Antibody Fv variants against an Acetobacter RNA-binding S4 domain-containing protein

The surface covered by the starting antibody Fv had two parts: a hydrophobic patch under the heavy chain and an arginine-rich helix under the light chain. The target was an RNA-binding S4 domain-containing protein from Acetobacter, possibly just one domain of it. All structures and binding effects were computed and scored by a model, and none was measured.

Target sequence: MNHNQSSTPKPSPCQPESFRASFALFSLIPIYAPQFCRTNGEARRLVRGGALEVNGKPAICENMPVSVGDTVVVCPRSKTRRFVFTVSDPSQDANRGI

Starting Fv: VH: QVQLVQSGAEVKKPGSSVKVSCKVSGGTFRYNEFNWVRQAPGQGLEWMGRIIVLFGTTNYAQKFQGRVTITADESTSTAYMELSSLRSEDTAVYYCARVHLLVQSFIWGQGTMVTVSS VL: DIQMTQSPSSLSASVGDRVTITCQASQDIENYLNWYQHKPGKAPNLLISDATTLQTGVPSRFSGSGSGTHFTFTISSLQPEDIATYYCQHYDDDRPWTFGQGTKLEIK

A model of the two together, with the target as the first chain:
């Protein structure tokens, strides 16, 4: 009981963790998968429509925190559109084709 | 940390053009979306258009279509807004505002006063 | 285009008062709404993003609520430095930004 009442709150799937480098899921899609979304607005709607998984689990909100090394799947149930990427440090990545 | 610094105030004659610059310090320039917003004296904030640098995509408000051009220069980390065929009604403070694709932070430049008078 | 209707257009209140400003969207915009504070001679200052998210460094007396078409901005205890014009703004990265007409807040 005492540890459940600590001043350190549990991270939520819809809030970036304050203690480690993470990115909102929707912000990564135009960068890593521009064939699906070219704006953050399109990306937010794609996530809310249930088209994303992170580390094998369905994404439950657009701003789900995603860390370097995590695996993201776009359209996981589509035989023809399924796309997988692994998050590297996007601030350090070379341009992925403009 | 990240700052937007705009070019200085300008006085212009009707029929001429103005090009306002917005220089970004810090961050990865290609991940910026630049929006231009103006405020005429006694008026509210009015969106003019934007550029998504990563893709080079521009969108302009219908009111300014044909008169406004928004560009970005990665080599100088600078966004530009050019407004042509100036009228007295274009007298306003012009702001650049930046939304970063990864961080989703909104940062505003200090504003540039453009006065159009004969 | 989305229209944003802000109310009231001006407001006068005393230090310590609770201040409420509302913003109505012409169609459902989910939570894609920002609140700005704008003081003369300065750039607009983003206070609240995504209807409810307080920006870093913004005092906790500021808050936002609402979703869909009706949004509320609140200052729980008005301070002298809060004299400004306040704007709501719709954005979703796909559509033009749209601002409310503004609410001029004055101290009695």
């Amino acid at each position: 009981m005492n540890h459940n009442q600590s001043s350190t709150p549990k991270p939520s799937p819809c809030q970036p963790e304050s203690f480690r480098a993470s990115f909102a899921l929707f912000s990564l899609i135009p960068i890593y998968a521009p064939q699906f979304c070219r704006t953050n607005g399109e990306a937010r709607r794609l996530v809310r429509g249930g088209a994303l998984e992170v580390n094998g689990k369905p994404a439950i909100c657009e701003n789900m925190p995603v860390s370097v090394g995590d695996t993201v799947v776009v359209c996981p149930r589509s035989k023809t559109r399924r796309f997988v990427f692994t998050v590297s440090d996007p601030s350090q990545d070379a341009n992925r084709g403009i | 940390q990240v700052q937007l610094v705009q070019s200085g105030a300008e006085v212009k004659k009707p029929g001429s053009s103005v090009k306002v610059s917005c220089k970004v310090s810090g961050g990865t320039f290609r991940y910026n979306e630049f929006n231009w917003v103006r405020q005429a004296p006694g008026q509210g904030l009015e969106w003019m258009g934007r550029i998504i640098v990563l893709f080079g995509t521009t969108n302009y408000a219908q009111k300014f279509q044909g008169r406004v051009t928004i560009t970005a220069d990665e080599s100088t980390s600078t966004a530009y807004m050019e407004l042509s065929s100036l009228r007295s009604e274009d007298t306003a403070v012009y702001y650049c505002a930046r939304v970063h694709l990864l961080v989703q932070s909104f940062i505003w430049g200090q504003g540039t006063m453009v006065t159009v008078s004969s | 285009d989305i229209q944003m209707t802000q109310s009231p257009s001006s407001l006068s209140a005393s230090v310590g008062d609770r201040v409420t400003i509302t913003c109505q969207a012409s169609q459902d915009i989910e939570n894609y709404l920002n609140w700005y504070q704008h003081k003369p001679g300065k750039a607009p200052n983003l206070l609240i993003s995504d209807a409810t998210t307080l920006q870093t460094g913004v005092p906790s007396r500021f808050s936002g609520s609402g979703s869909g078409t009706h949004f509320t901005f609140t200052i729980s205890s008005l301070q002298p430095e809060d004299i400004a014009t306040y704007y709501c703004q719709h954005y979703d990265d796909d559509r033009p930004w749209t601002f409310g007409q503004g609410t001029k807040l004055e101290i009695k």

Binder residues carry H: (heavy) or L: (light), and target residues have no prefix. Numbering is sequential along each chain and follows no antibody scheme. The patch included F23, F26, P30, I31, P34 and P90, while the helix ran from N40 past R44 and R45 to R48. A script chose the substitutions and made each variant from the running best, initially the starting Fv.

1. The first variant was H:R30F/H:Y31R/L:D94E. H:R30 had no stable contact, while H:Y31 lay against I31 and hydrogen-bonded to the P90 backbone. L:D94 bonded to T39, touched G41 and formed a salt bridge with R45, close to the like-charged E42. The variant ranked far worse. The model could not place it reliably, and the three substitutions could not be judged separately.

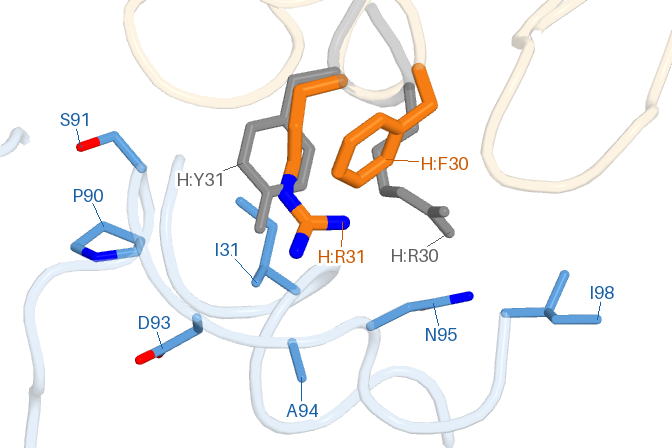
H:Y31R and H:R30F overlaid on the earlier pose near I31, P90 and A94, with old side chains gray, new ones orange and target residues blue. In every panel, a dashed line is a polar contact in that particular model; the text counts only contacts that most of the models share.

2. H:L101Y enlarged a CDR-H3 residue whose only contact was a backbone hydrogen bond to N40. The result was a poorer predicted binder. Tyrosine kept the bond and added packing on P30 and N40, so the contacts did not explain the decline.

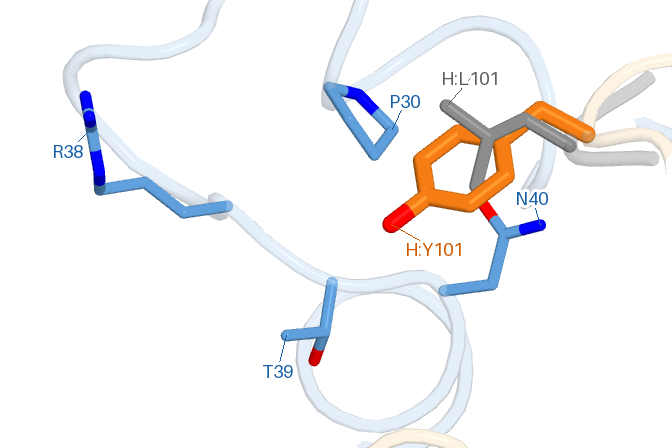
H:L101Y beside P30, R38, T39 and N40.

3. H:Y31S removed the ring from the residue that met I31 and the P90 backbone. This was predicted to be strongly deleterious. No dependable pose emerged, suggesting that the starting arrangement relied on tyrosine's bulk or reach.

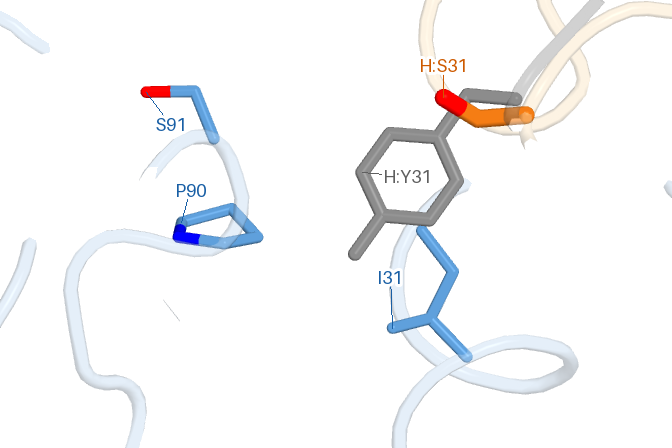
H:Y31S overlaid on the earlier pose near I31, P90 and S91.

4. L:D93N/L:D94N neutralized two CDR-L3 aspartates, the first resting on N40 and the second engaging T39, G41 and R45. By the score, the variant was far inferior. Its position on the target was uncertain. Asparagine preserves shape but not charge, so weaker attraction to the basic helix, particularly R45, was a plausible cause.

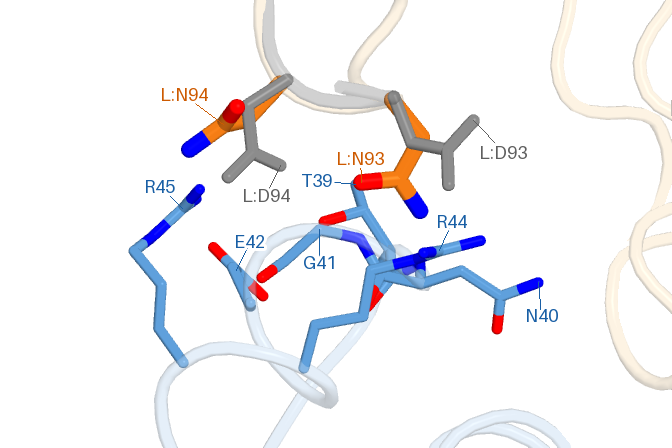
L:D93N and L:D94N overlaid on the earlier pose near N40, G41, E42 and R45.

5. H:Y31I/L:Y32D/L:D92Q replaced the tyrosine at I31 and P90, a second tyrosine lying against R44, and an aspartate paired with R45. The combination ranked much worse and had no reliable pose. Two rings and a salt-bridging charge went at once, and any of them could have mattered.

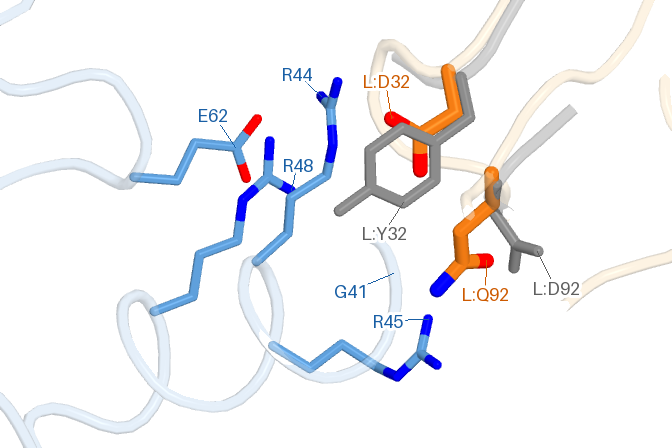
L:Y32D and L:D92Q overlaid on the earlier pose near R44, R45 and R48.

6. H:Y31N/L:Y32F put an amide in place of the tyrosine at I31 and P90 and took the hydroxyl off the one at R44. It was a much poorer predicted binder, and the model settled on no pose. Since H:Y31S alone had done likewise, this revealed little about L:Y32F.

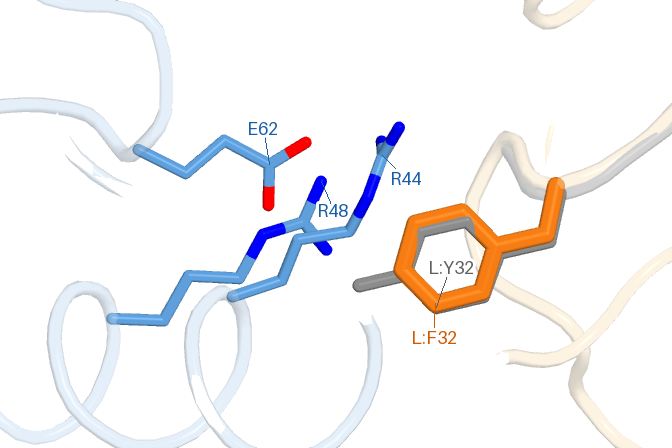
L:Y32F overlaid on the earlier pose near R44, R48 and E62.

7. L:D93E added one methylene to the acid resting on N40. The variant ranked better and became the running best. Glutamate touched N40, G41 and R44 and formed a salt bridge with R44, so the extra length probably brought its charge within reach of the arginine.

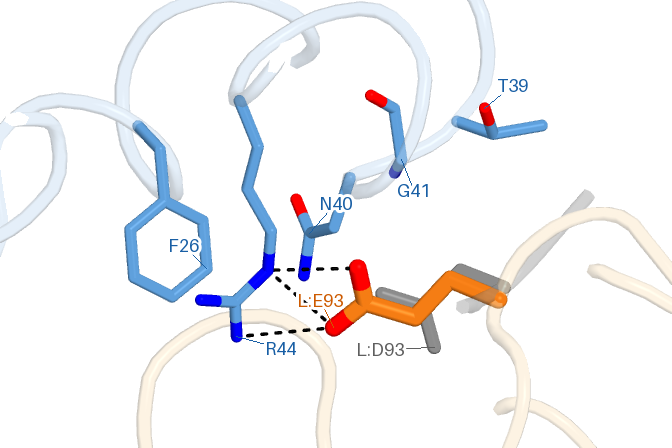
L:D93E beside N40, G41 and R44.

8. In H:Y31A/H:L101Q/L:E30D, the outgoing tyrosine now lay against I31 and A94, the leucine's backbone bonded to N40, and the glutamate paired with R48. The set was predicted to be highly deleterious. In a shifted pose, H:A31 touched I98, H:Q101 kept the backbone bond, and L:D30 had no lasting partner. Losing both the ring's packing and the R48 salt bridge may have been too costly.

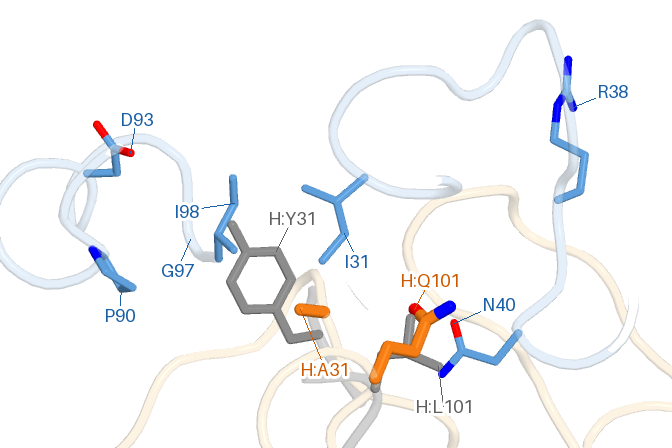
H:Y31A and H:L101Q near I31, N40, P90 and I98.

9. H:Y31P/H:R50A/H:I52V changed the tyrosine at I31 and A94 along with two CDR-H2 residues: H:R50 grazed T39, and H:I52 grazed R38 and T39. This variant was far inferior by the score and could not be placed with confidence. Proline both removes the aromatic ring and restricts the backbone, though its share of the effect was unknown.

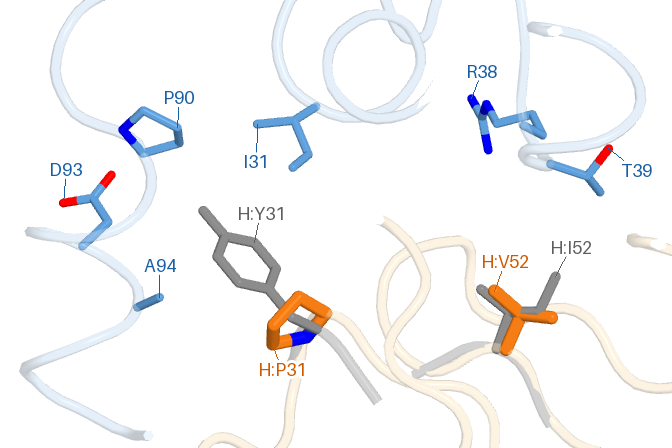
H:Y31P and H:I52V overlaid on the earlier pose near I31, R38, T39 and A94.

10. H:T28Q/L:E30D lengthened a residue touching A94 and shortened the acid paired with R48. The pair ranked worse. H:Q28 still touched A94, but the pose moved and L:D30 made no stable contact. The missing salt bridge might have contributed in this background.

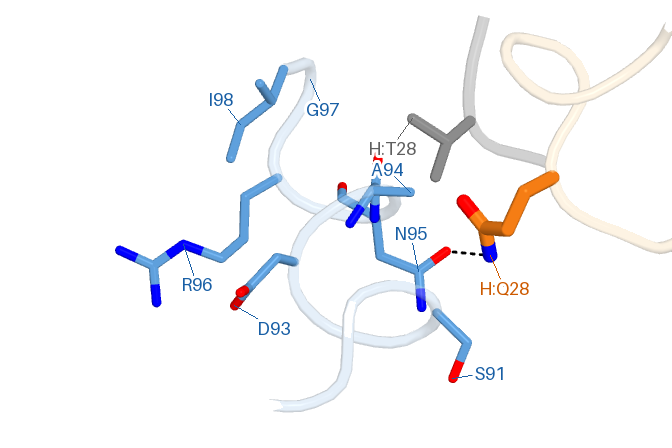
H:T28Q near S91, A94, N95 and I98.

11. H:F55Y added a hydroxyl to the ring nestled among P30, P34 and R38. A much poorer predicted binder resulted, with no trustworthy pose. The site probably lacked room or a hydrogen-bonding partner for a polar tip on the ring.

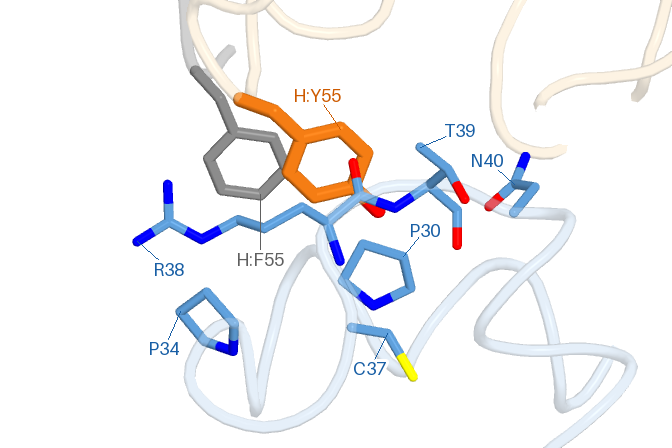
H:F55Y overlaid on the earlier pose near P30, P34 and R38.

12. H:Y31A/H:L54K/L:E93G replaced the tyrosine at I31 and A94, a leucine against I31, and the glutamate that contacted N40 and G41 and paired with R44. The variant was superior by the score and took over as the running best. The pose shifted, with H:A31 on I98 and H:K54 lying along I31 while bonding to the R96 backbone. L:G93 made a backbone-to-backbone hydrogen bond with G41. Elsewhere, H:R30 reached G97, L:Y32 reached E62, and L:D50 paired with R44. The small residues may have allowed a different fit in which lysine supplied a new anchor, but no substitution was tested alone.

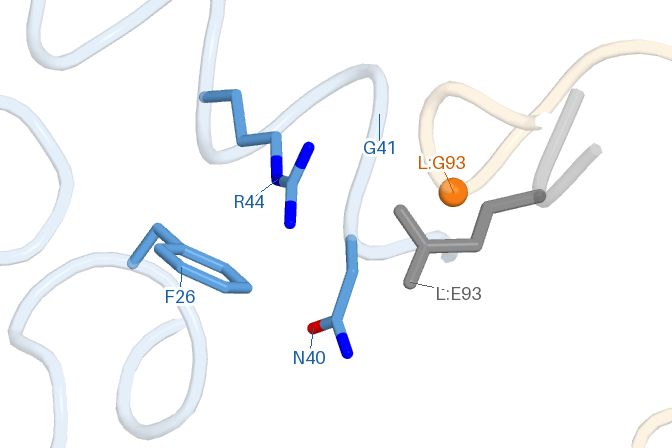
L:E93G beside N40, G41 and R44.

13. H:K54I/H:Q104E/L:E30D altered the lysine at I31 and the R96 backbone, a glutamine against F26 and S27, and the acid paired with R48. It ranked far worse. H:I54 only brushed A94, while L:D30 retained R48. H:E104 stayed on F26, bonded to N40 and paired with R44, which L:D50 released. L:D92 gained a backbone bond to R44, and L:D50 was no longer near the like-charged E62. The R44 salt bridge had merely changed hands, so losing the lysine's anchor was a plausible, unproven cause.

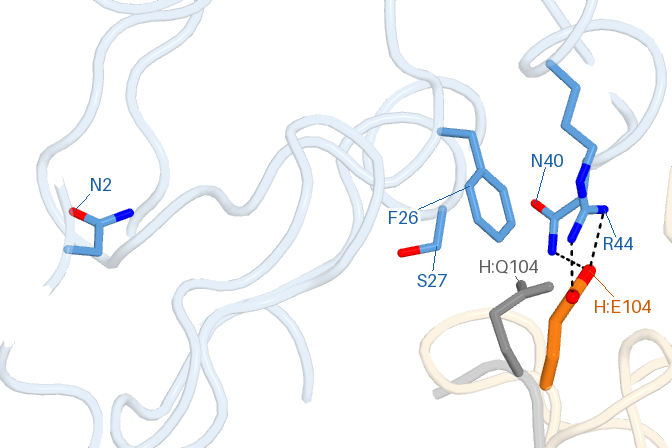
H:Q104E near F26, S27, N40 and R44.

14. H:T28Q/H:L101Q introduced two glutamines. The threonine had touched I98 and bonded to its backbone, and the leucine had its backbone bond to N40. The pair was predicted to be beneficial and was carried forward as the running best. H:Q28 bonded to the S91 backbone and lay against N95, while H:Q101 kept the N40 bond. H:R30 gained packing and a backbone bond at N95, H:A31 moved from I98 to A94, and H:L102 lost its packing on S27. A closer fit of CDR-H1 along S91 to N95 may have helped. Both substitutions had appeared in lower-ranked variants, so their effects seemed to depend on context.

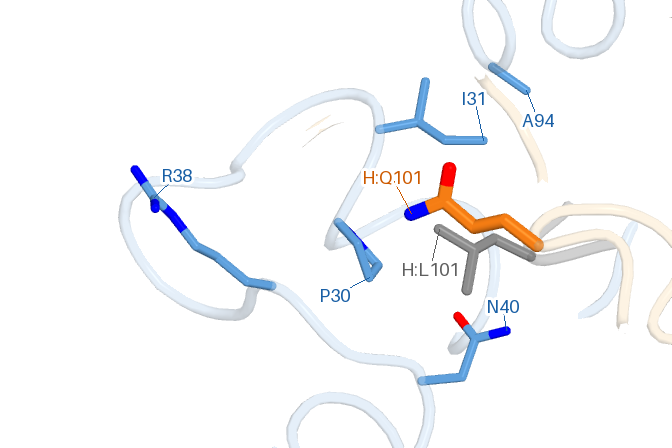
H:L101Q near P30, I31, R38 and N40.

15. L:E30D/L:D50T changed the acids paired with R48 and R44, respectively. The variant ranked about level, and the running best stood. L:D30 held R48, L:T50 had no stable contact, and L:G93 lost a backbone bond with N40. The R44 salt bridge therefore appeared dispensable here.

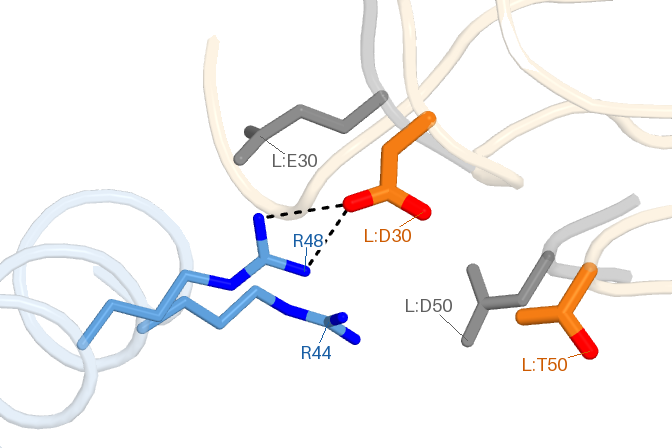
L:E30D and L:D50T beside R44 and R48.

16. H:L102M replaced a leucine set among F23, I31, P90 and S91, with its backbone bonded to S27. By the score it was greatly inferior. Methionine kept F23, P90 and the S27 bond and reached L28, but lost I31 and S91. Branched leucine probably filled this hydrophobic pocket better than a flexible, unbranched chain.

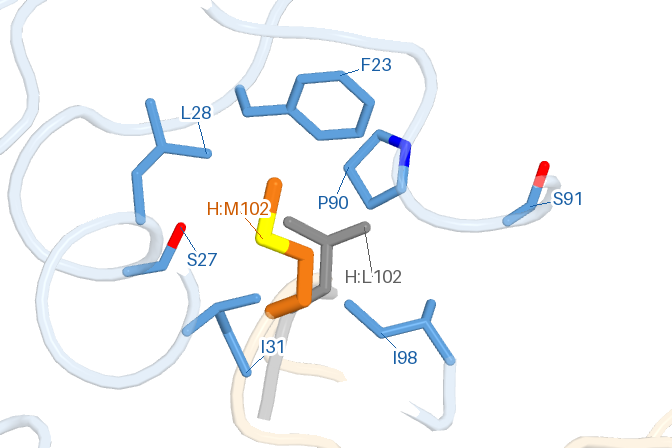
H:L102M among F23, S27, L28, I31, P90 and S91.

17. L:E30D alone shortened the partner of R48. It was predicted to be roughly neutral and was not kept. Aspartate retained the salt bridge, while H:I52 gained contact with T39 and L:D50 lost its pairing with R44. Either acid apparently reached R48 in this pose, which also suggested that the other substitutions drove the decline in variant 13.

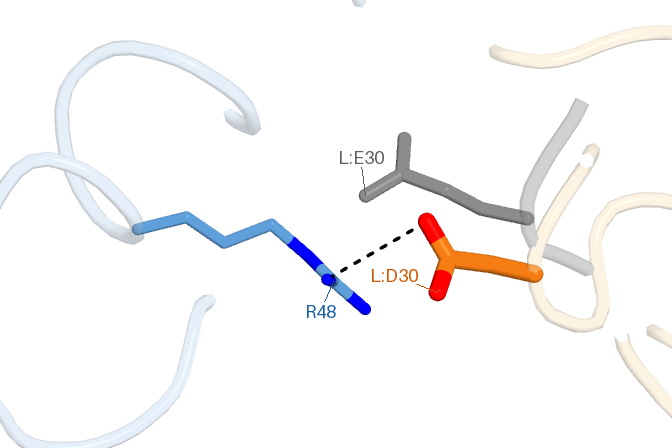
L:E30D beside R48.

18. H:F55Y/L:Y32W modified two aromatic residues. The phenylalanine touched P34, R38 and I98, and the tyrosine lay against R44 and E62 and hydrogen-bonded to R48 and E62. The variant was a far poorer predicted binder. H:Y55 kept only R38, and L:W32 lay along R44, R45 and R48 without the hydrogen bonds. H:A31 also lost its packing on N95, and H:K54 its bond to the D93 backbone. The result echoed H:F55Y alone, leaving tryptophan's contribution unresolved.

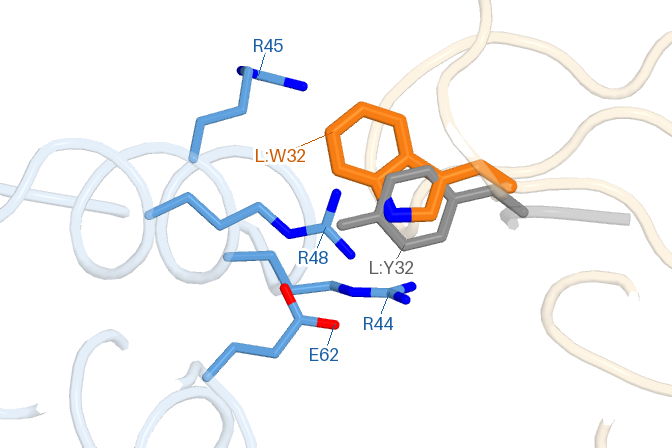
L:Y32W near R44, R45, R48 and E62.

The best design overall was variant 14, which differed from the start by H:T28Q/H:Y31A/H:L54K/H:L101Q/L:D93G. It ranked far better than the starting Fv, and its interface was predicted with confidence.

Final Fv: VH: QVQLVQSGAEVKKPGSSVKVSCKVSGGQFRANEFNWVRQAPGQGLEWMGRIIVKFGTTNYAQKFQGRVTITADESTSTAYMELSSLRSEDTAVYYCARVHQLVQSFIWGQGTMVTVSS VL: DIQMTQSPSSLSASVGDRVTITCQASQDIENYLNWYQHKPGKAPNLLISDATTLQTGVPSRFSGSGSGTHFTFTISSLQPEDIATYYCQHYDGDRPWTFGQGTKLEIK

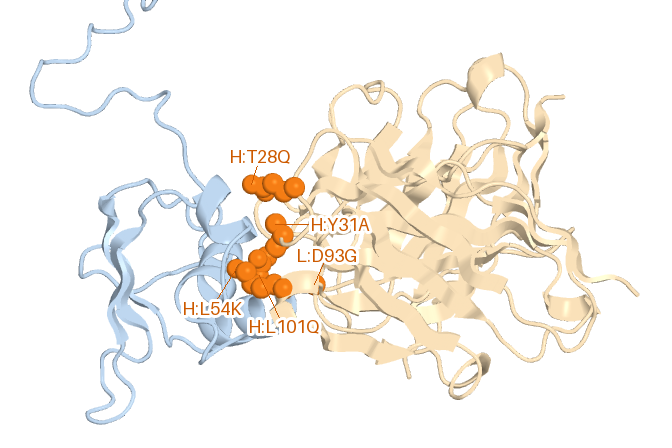
The final complex, with the target pale blue, the binder pale orange and side chains that differ from the start as orange spheres.

On the hydrophobic side of this target, the predictions favored leucine at H:102 for the F23, I31 and P90 pocket and phenylalanine at H:55 against P34 and R38, with H:Q104 on F26. Along S91 to R96, they favored long polar side chains able to bond to the target backbone, H:Q28 and H:K54, together with a small H:A31. That alanine succeeded only once H:K54 and L:G93 accompanied it, and every earlier variant lacking H:Y31 ranked far worse.

At the basic helix, the preferred design placed aspartates at L:92 and L:94 against R45, an acid at L:30 against R48, and tyrosine at L:32 bonding to R48 and E62. H:Q101 and L:G93 held the start of the helix through their backbones, while the acid at L:50 seemed optional. The predictions argued against tyrosine at H:55 or H:101, methionine at H:102, and neutralizing the CDR-L3 acids together.